The target is an anti-sigma factor antagonist from Actinoplanes.

Target sequence: MTDYFAIVPGPVEAAPDGQTTIRVRLAGSLDLGTGGELREALRRVVGEGGADRIVVDLARVNFIDSEAISALIAGYHAAEDAGVTFRLTGPAGIVQRVLTVVGLTDLID

Starting binder sequence: MKEKIEVLAELFSGEVKKVLNELFRQAEEENYTVEEFRDILRAMLERIIENSDNYSERAKEVARRFLEIQKQ

Backbone model:
């Protein structure tokens, strides 16, 4: 397997507007069953609390499959249930085109 | 927004996910524009709705709902 991926939750950070944010950085190719790991990581970040906003950073993501999209949606639902804002940032290339075609651009900062 | 998100959640976790994954790989390999990608996705889902003994009625209904939302 020559492809890899990473999920790197950052610390809780205070934004200039007084809101707290956790940035979850993703990297690599989100395929071949990575959706389950992504789903659990986002559930953990929401469940640990302490942030007003979760930003999933897609700047280093090269590909996204349907299970990864499902995991992002699950993260949105968990955050909504917890009163936490959920946003995506930095998609490019095929990832941006996929998100546009499936109708998730409202979540992109 | 909630209706759209629920349809997407079911579409991407359901019976069509392998076909969607193949389409996403094709879109990357062939460098589809957004419009080409959208057109091919529509045609694929329409074929599933019309001709498939291999998909449940729920999967077809979710596909129909997705196509309707895309037109709004």
């Amino acid at each position: 397997m020559t492809d890899y991926f990473a999920i790197v939750p950052g610390p809780v950070e205070a934004a200039p507007d007084g809101q707290t944010t956790i940035r979850v950085r993703l990297a690599g190719s989100l395929d071949l069953g990575t959706g389950g790991e992504l789903r659990e990581a986002l559930r953990r970040v929401v469940g640990e609390g302490g942030a007003d906003r979760i930003v999933v950073d897609l700047a280093r993501v090269n590909f996204i499959d349907s299970e990864a999209i499902s995991a992002l949606i699950a993260g949105y639902h968990a955050a909504e249930d917890a009163g936490v804002t959920f946003r995506l940032t930095g998609p490019a290339g095929i990832v941006q085109r996929v998100l546009t075609v499936v109708g998730l651009t409202d979540l992109i900062d | 927004m909630k209706e759209k998100i629920e349809v997407l959640a079911e579409l991407f976790s359901g019976e069509v996910k392998k076909v969607l994954n193949e389409l996403f790989r094709q879109a990357e390999e062939e460098n589809y524009t957004v419009e080409e990608f959208r057109d091919i996705l529509r045609a694929m889902l329409e074929r599933i709705i019309e001709n498939s003994d291999n998909y449940s009625e729920r999967a077809k209904e979710v596909a129909r709902r997705f196509l309707e939302i895309q037109k709004q």

All structures and outcomes described here are computed predictions of the interface, not measurements.

## Variant 1: M1Y and F37A

The binder's Met1 rests against target Asp106, and Phe37, in its third helix, covers target Arg97, Val98 and Val101. The mutated interface is predicted to be far worse than the starting one, which remains the working design. Tyr1 still meets Asp106, but Ala37 only grazes Val101. Lost hydrophobic packing is the likely cost, though the two mutations are not tested separately.

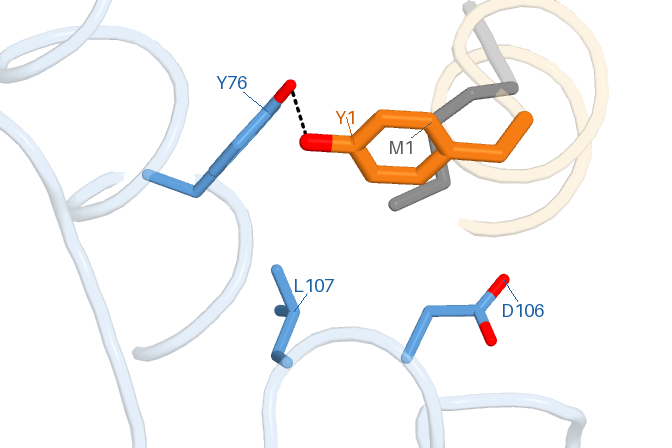
M1Y beside target Tyr76, Asp106 and Leu107, with the old side chain gray, the new one orange and target residues blue. These views use one predicted model apiece and draw its polar contacts as dashes; the text counts only contacts that most of the models share.

## Variant 2: L8F and F37N

Leu8, in the binder's first helix, touches target Leu104, while Phe37 lies on target Arg97, Val98 and Val101. This variant is dropped, with much poorer predicted binding. The model cannot place it reliably, so there are no contacts to interpret. Crowding at position 8 and a polar amide facing valines are both plausible causes.

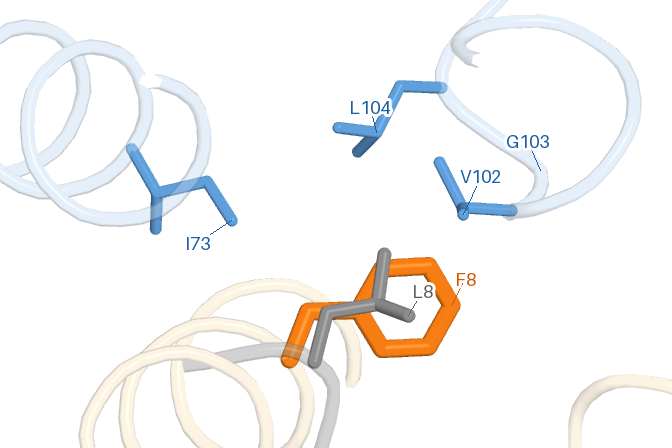
L8F with target Ile73, Val102, Gly103 and Leu104.

## Variant 3: F12L and F37L

Leucine replaces two binder aromatics: Phe12, which meets target Ser66, Ile69 and Val102, and Phe37, over target Arg97, Val98 and Val101. The predicted effect is stronger binding, and this becomes the working design. Leu12 keeps Ser66 and Ile69, Leu37 keeps both valines, and the binder's Ile5, Leu8 and Ala9 all gain contact with target Ile73. Smaller side chains that are still hydrophobic may let the first helix settle closer.

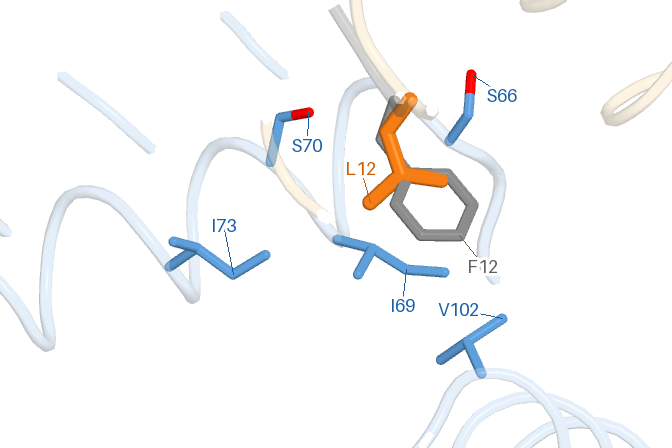
F12L with target Ser66, Ile69, Ser70, Ile73 and Val102.

## Variant 4: E6T and N21P

The binder's Glu6 brushes target His77, and Asn21, in the second helix, hydrogen-bonds to target Glu67 and to both the backbone and side chain of Ser66. The predicted interface is far worse than the working design's. Thr6 makes no lasting contact, and Pro21 hardly reaches Ser66. Proline cannot donate hydrogen bonds and tends to distort helices, making it the likelier culprit.

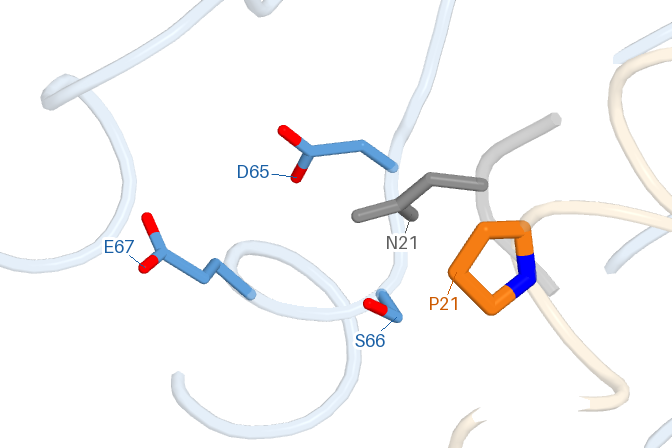
N21P with target Asp65, Ser66 and Glu67.

## Variant 5: M1F and S13Q

In the working design, Met1 has no stable partner and Ser13 only skims target Ser70. The variant is set aside because it is expected to bind worse. Yet Phe1 packs against target Tyr76, Asp106 and Leu107, and Gln13 hydrogen-bonds to Ser70. These contacts do not explain the decline, a reminder that touching more of the target need not help.

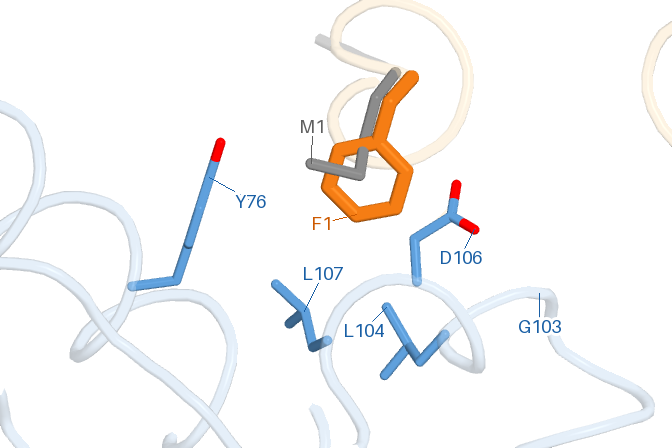
M1F with target Tyr76, Gly103, Leu104, Asp106 and Leu107.

## Variant 6: I5L and I40A

Ile5, in the binder's first helix, sits against target Ile73 and Tyr76; Ile40, in the third, makes no consistent target contact. Binding is predicted to strengthen, so both mutations join the working design. Leu5 meets Tyr76 and His77, while Ala40 stays off the target. The binder's Leu12 gains a backbone hydrogen bond to target Ser66, and Leu41 reaches target Val101. Either mutation could be easing the helices into a better fit.

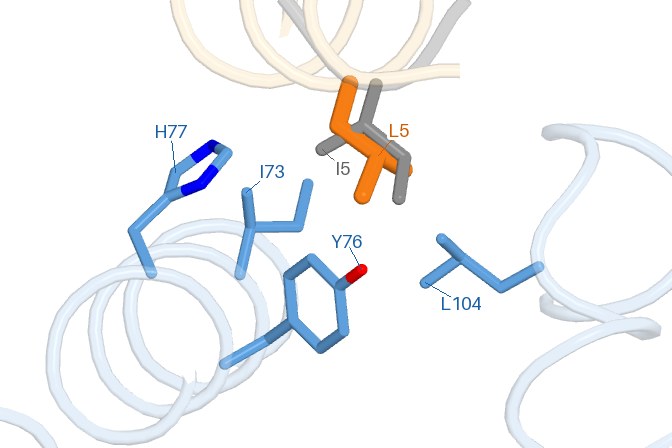
I5L with target Ile73, Tyr76, His77 and Leu104.

## Variant 7: K17H and A27F

In the binder's second helix, Lys17 forms a salt bridge with target Glu67, and Ala27 lies just within reach of target Ile94. The modelled interface is much worse than the working design's. His17 only brushes target Ser66 and Glu67, and Phe27 gains no real hold on Ile94. Histidine is shorter than lysine and mostly neutral, so the lost charge pair probably contributes.

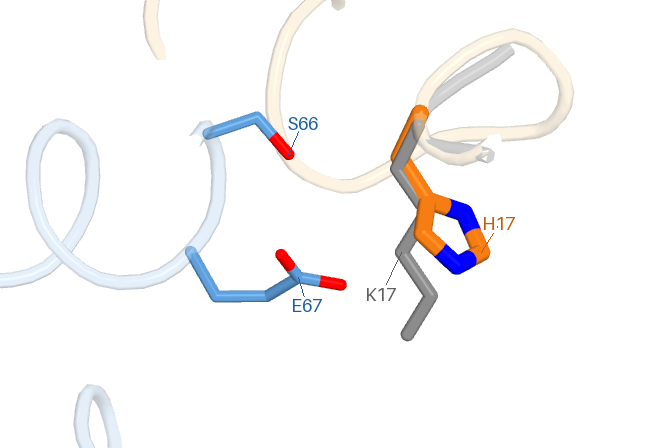
K17H with target Ser66 and Glu67.

## Variant 8: S13A and N21L

The binder's Ser13 lightly touches target Ser70, while Asn21 hydrogen-bonds to target Ser66. This variant is dropped for weaker predicted binding. Ala13 behaves much like the serine, and Leu21 packs against target Leu32 and Phe63 instead. That hydrophobic contact apparently fails to replace the amide's hydrogen bonds.

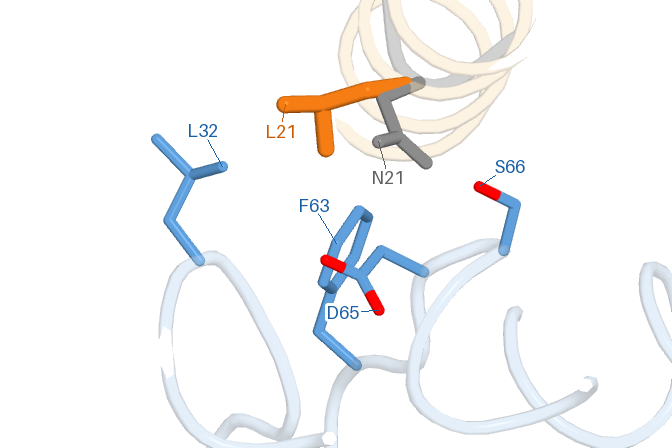
N21L with target Leu32, Phe63, Asp65 and Ser66.

## Variant 9: L12Y and T33S

The binder's Leu12 nestles against target Ser66, Ile69 and Ser70, and Thr33, in a loop, grazes target Arg97. The computed effect is far weaker binding, so the working design stands. Ser33 changes little. Tyr12 reaches target Val102 and hydrogen-bonds to its backbone, but the binder's Leu8 loses target Ile73, Val102 and Leu104. The larger ring seems to displace a valuable neighbor.

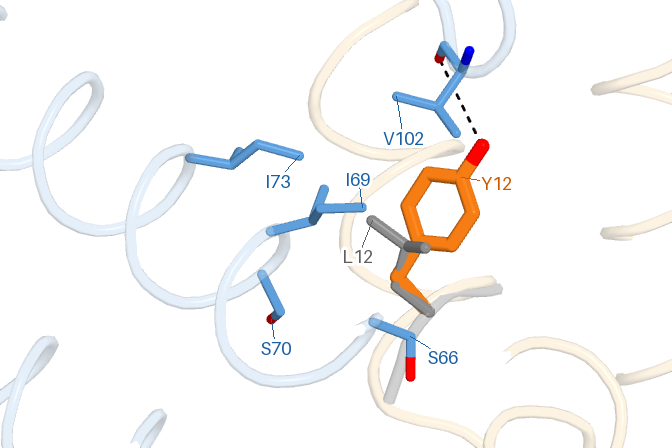
L12Y with target Ser66, Ile69, Ser70, Ile73 and Val102.

## Variant 10: M1H and F24K

The binder's Met1 now lies against target Tyr76 and Leu107, and Phe24, in the second helix, fits among target Phe63, Ser66 and Val98. The predicted interface falls far below the working design's. No trustworthy bound arrangement emerges. Burying a charged lysine in a largely hydrophobic site is a plausible cause, although M1H may share the blame.

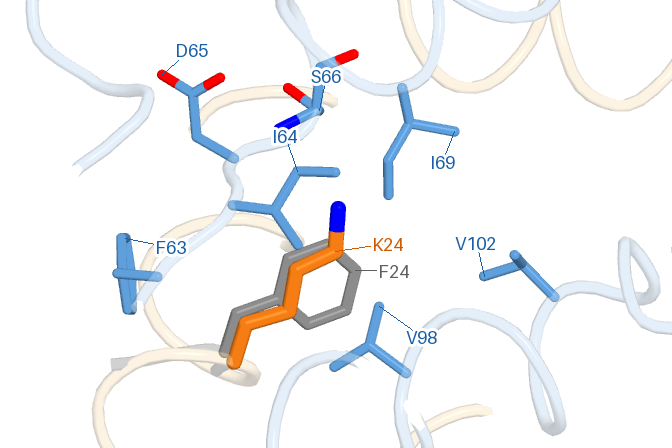
F24K with target Phe63, Ile64, Asp65, Ser66, Ile69, Val98 and Val102.

## Variant 11: K4M and F66Y

The binder's Lys4 hydrogen-bonds to the backbone of target Gly103, and Phe66, in the fourth helix, touches target Val102. The variant brings no clear gain or loss in predicted binding and is not adopted. Met4 keeps only packing with Gly103. Tyr66 hydrogen-bonds to the backbones of target Val101 and Val102, while the binder's Gln70 loses its bond to Val101. The exchanges may simply cancel.

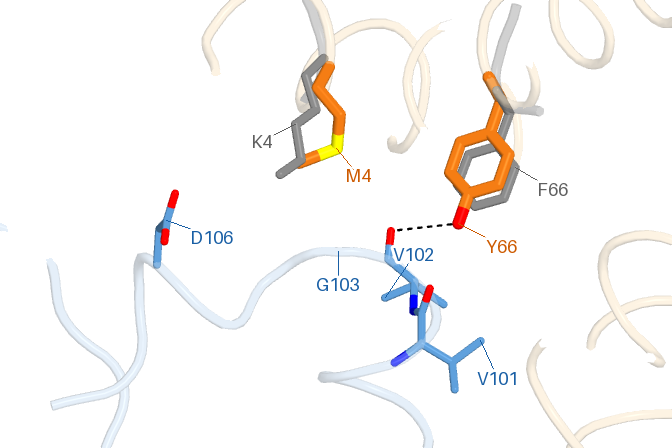
F66Y and K4M with target Val101, Val102, Gly103 and Asp106.

## Variant 12: E6N and Q70A

The binder's Glu6 has a marginal contact with target His77, and Gln70, in the fourth helix, hydrogen-bonds to the backbone of target Val101. Binding is expected to stay about the same, and the working design is unchanged. Asn6 gains a hydrogen bond to His77, while Ala70 loses touch with the target. One bond may offset the other, or neither may matter much.

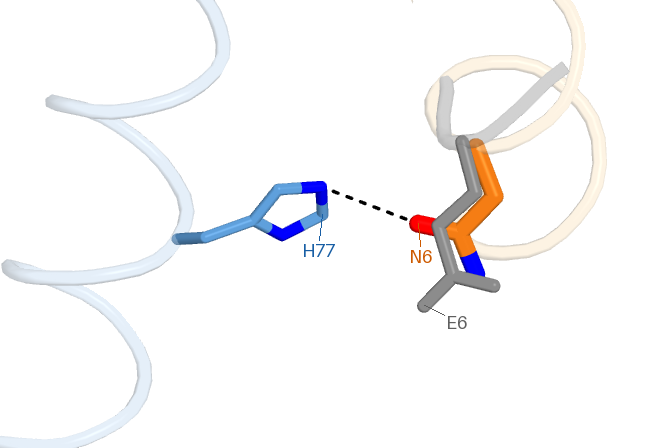
E6N with target His77.

## Variant 13: E28K and L37I

The binder's Glu28 leans on target Phe63 and Ile94, and Leu37 on target Val98 and Val101. The predicted interface roughly equals the working design's, so neither mutation is kept. Lys28 preserves the packing and adds hydrogen bonds to target Asn62, but the binder's Arg25 loses its salt bridge to target Asp31. Ile37 holds Val101 and swaps Val98 for Arg97. Similar nonpolar bulk appears to suffice at both positions.

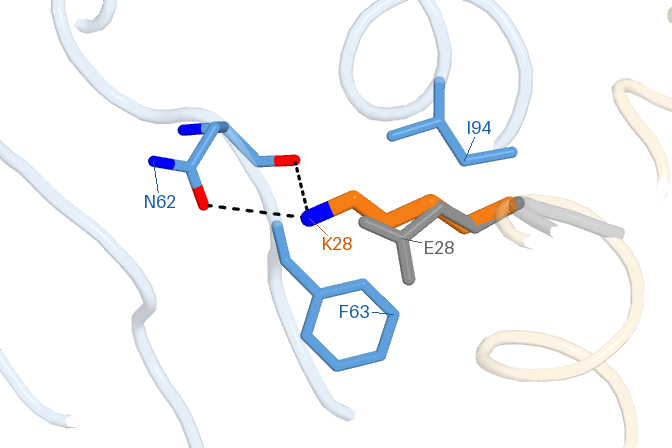
E28K with target Asn62, Phe63 and Ile94.

## Variant 14: L12F and N21Q

The binder's Leu12 contacts target Ser66, Ile69 and Ser70, while Asn21 supplies hydrogen bonds to Ser66. This variant is dropped, as it is predicted to bind far more weakly. Phe12 reaches target Val102 as the binder's Leu5 loses target His77, and Gln21 rests on target Asp65 without the Ser66 bonds. Glutamine's extra carbon probably misplaces the amide, and the ring at position 12 may also shift the first helix.

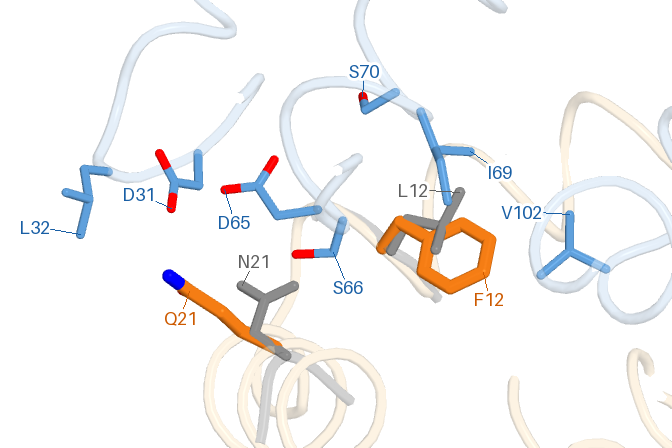
L12F and N21Q with target Asp31, Leu32, Asp65, Ser66, Ile69, Ser70 and Val102.

## Variant 15: L8P and K17R

The binder's Leu8 fills the space between target Ile73, Val102 and Leu104, and Lys17 pairs with target Glu67. The expected effect is a large loss of binding, so the working design stays. Arg17 preserves the salt bridge, but Pro8 only skims Ile73, and the binder's Lys4 lets go of target Gly103. This points to proline, which removes packing and probably bends the helix.

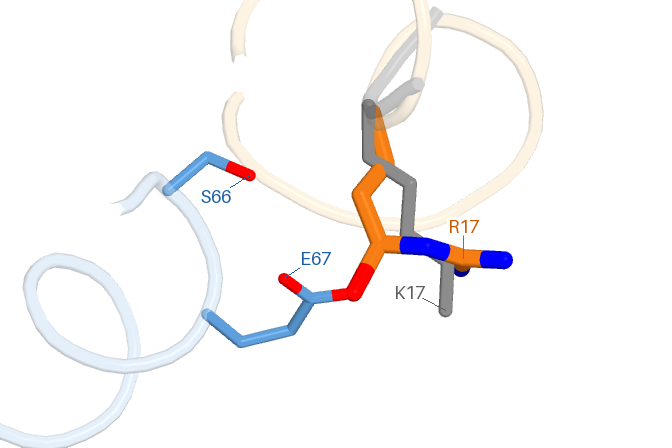
K17R with target Ser66 and Glu67.

## Variant 16: L12V and L41R

The binder's Leu12 sits on target Ser66, Ile69 and Ser70, and Leu41, in the third helix, touches target Val101. The modelled interface is about level with the working design's, and the variant is not carried forward. Val12 keeps all three packing partners but loses the backbone hydrogen bond to Ser66, while Arg41 bonds to the backbone of Val101. A compact aliphatic side chain seems sufficient at position 12.

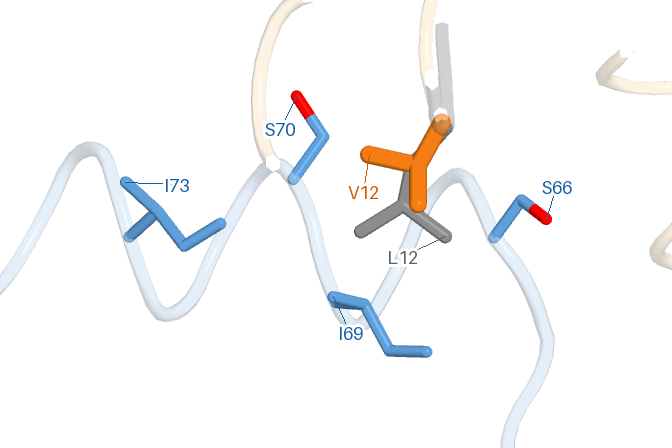
L12V with target Ser66, Ile69, Ser70 and Ile73.

## What the target wants

The best design is variant 6, carrying I5L, F12L, F37L and I40A. It is predicted to bind far better than the start, with a confidently modelled interface.

Final binder sequence: MKEKLEVLAELLSGEVKKVLNELFRQAEEENYTVEELRDALRAMLERIIENSDNYSERAKEVARRFLEIQKQ

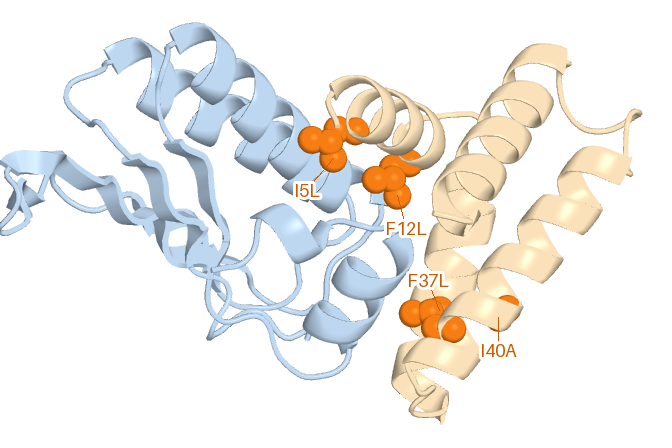
The final complex, with the target pale blue, the binder pale orange and side chains that differ from the start as orange spheres.

Because mutations come in pairs, individual roles remain inferences. The predictions favor aliphatic side chains along the binder's first helix: Leu5 against target Tyr76 and His77, Leu8 among target Ile73, Val102 and Leu104, and leucine or valine at position 12 near target Ile69. They also favor the binder's Phe24 against target Phe63 and Val98, and leucine or isoleucine at position 37 over target Val101.

Among polar contacts, the predictions favor the binder's Asn21 bonded to target Ser66, since every variant replacing it fares worse, and probably a positive charge at position 17 for target Glu67. Binder positions 4, 6, 28, 41, 66 and 70 tolerate at least some changes.

The predictions argue against proline in the contact helices, aromatic rings at binder position 12, small or polar residues at 37, and a charge at 24. Extra contacts bring no assured benefit, especially when they displace existing hydrophobic packing.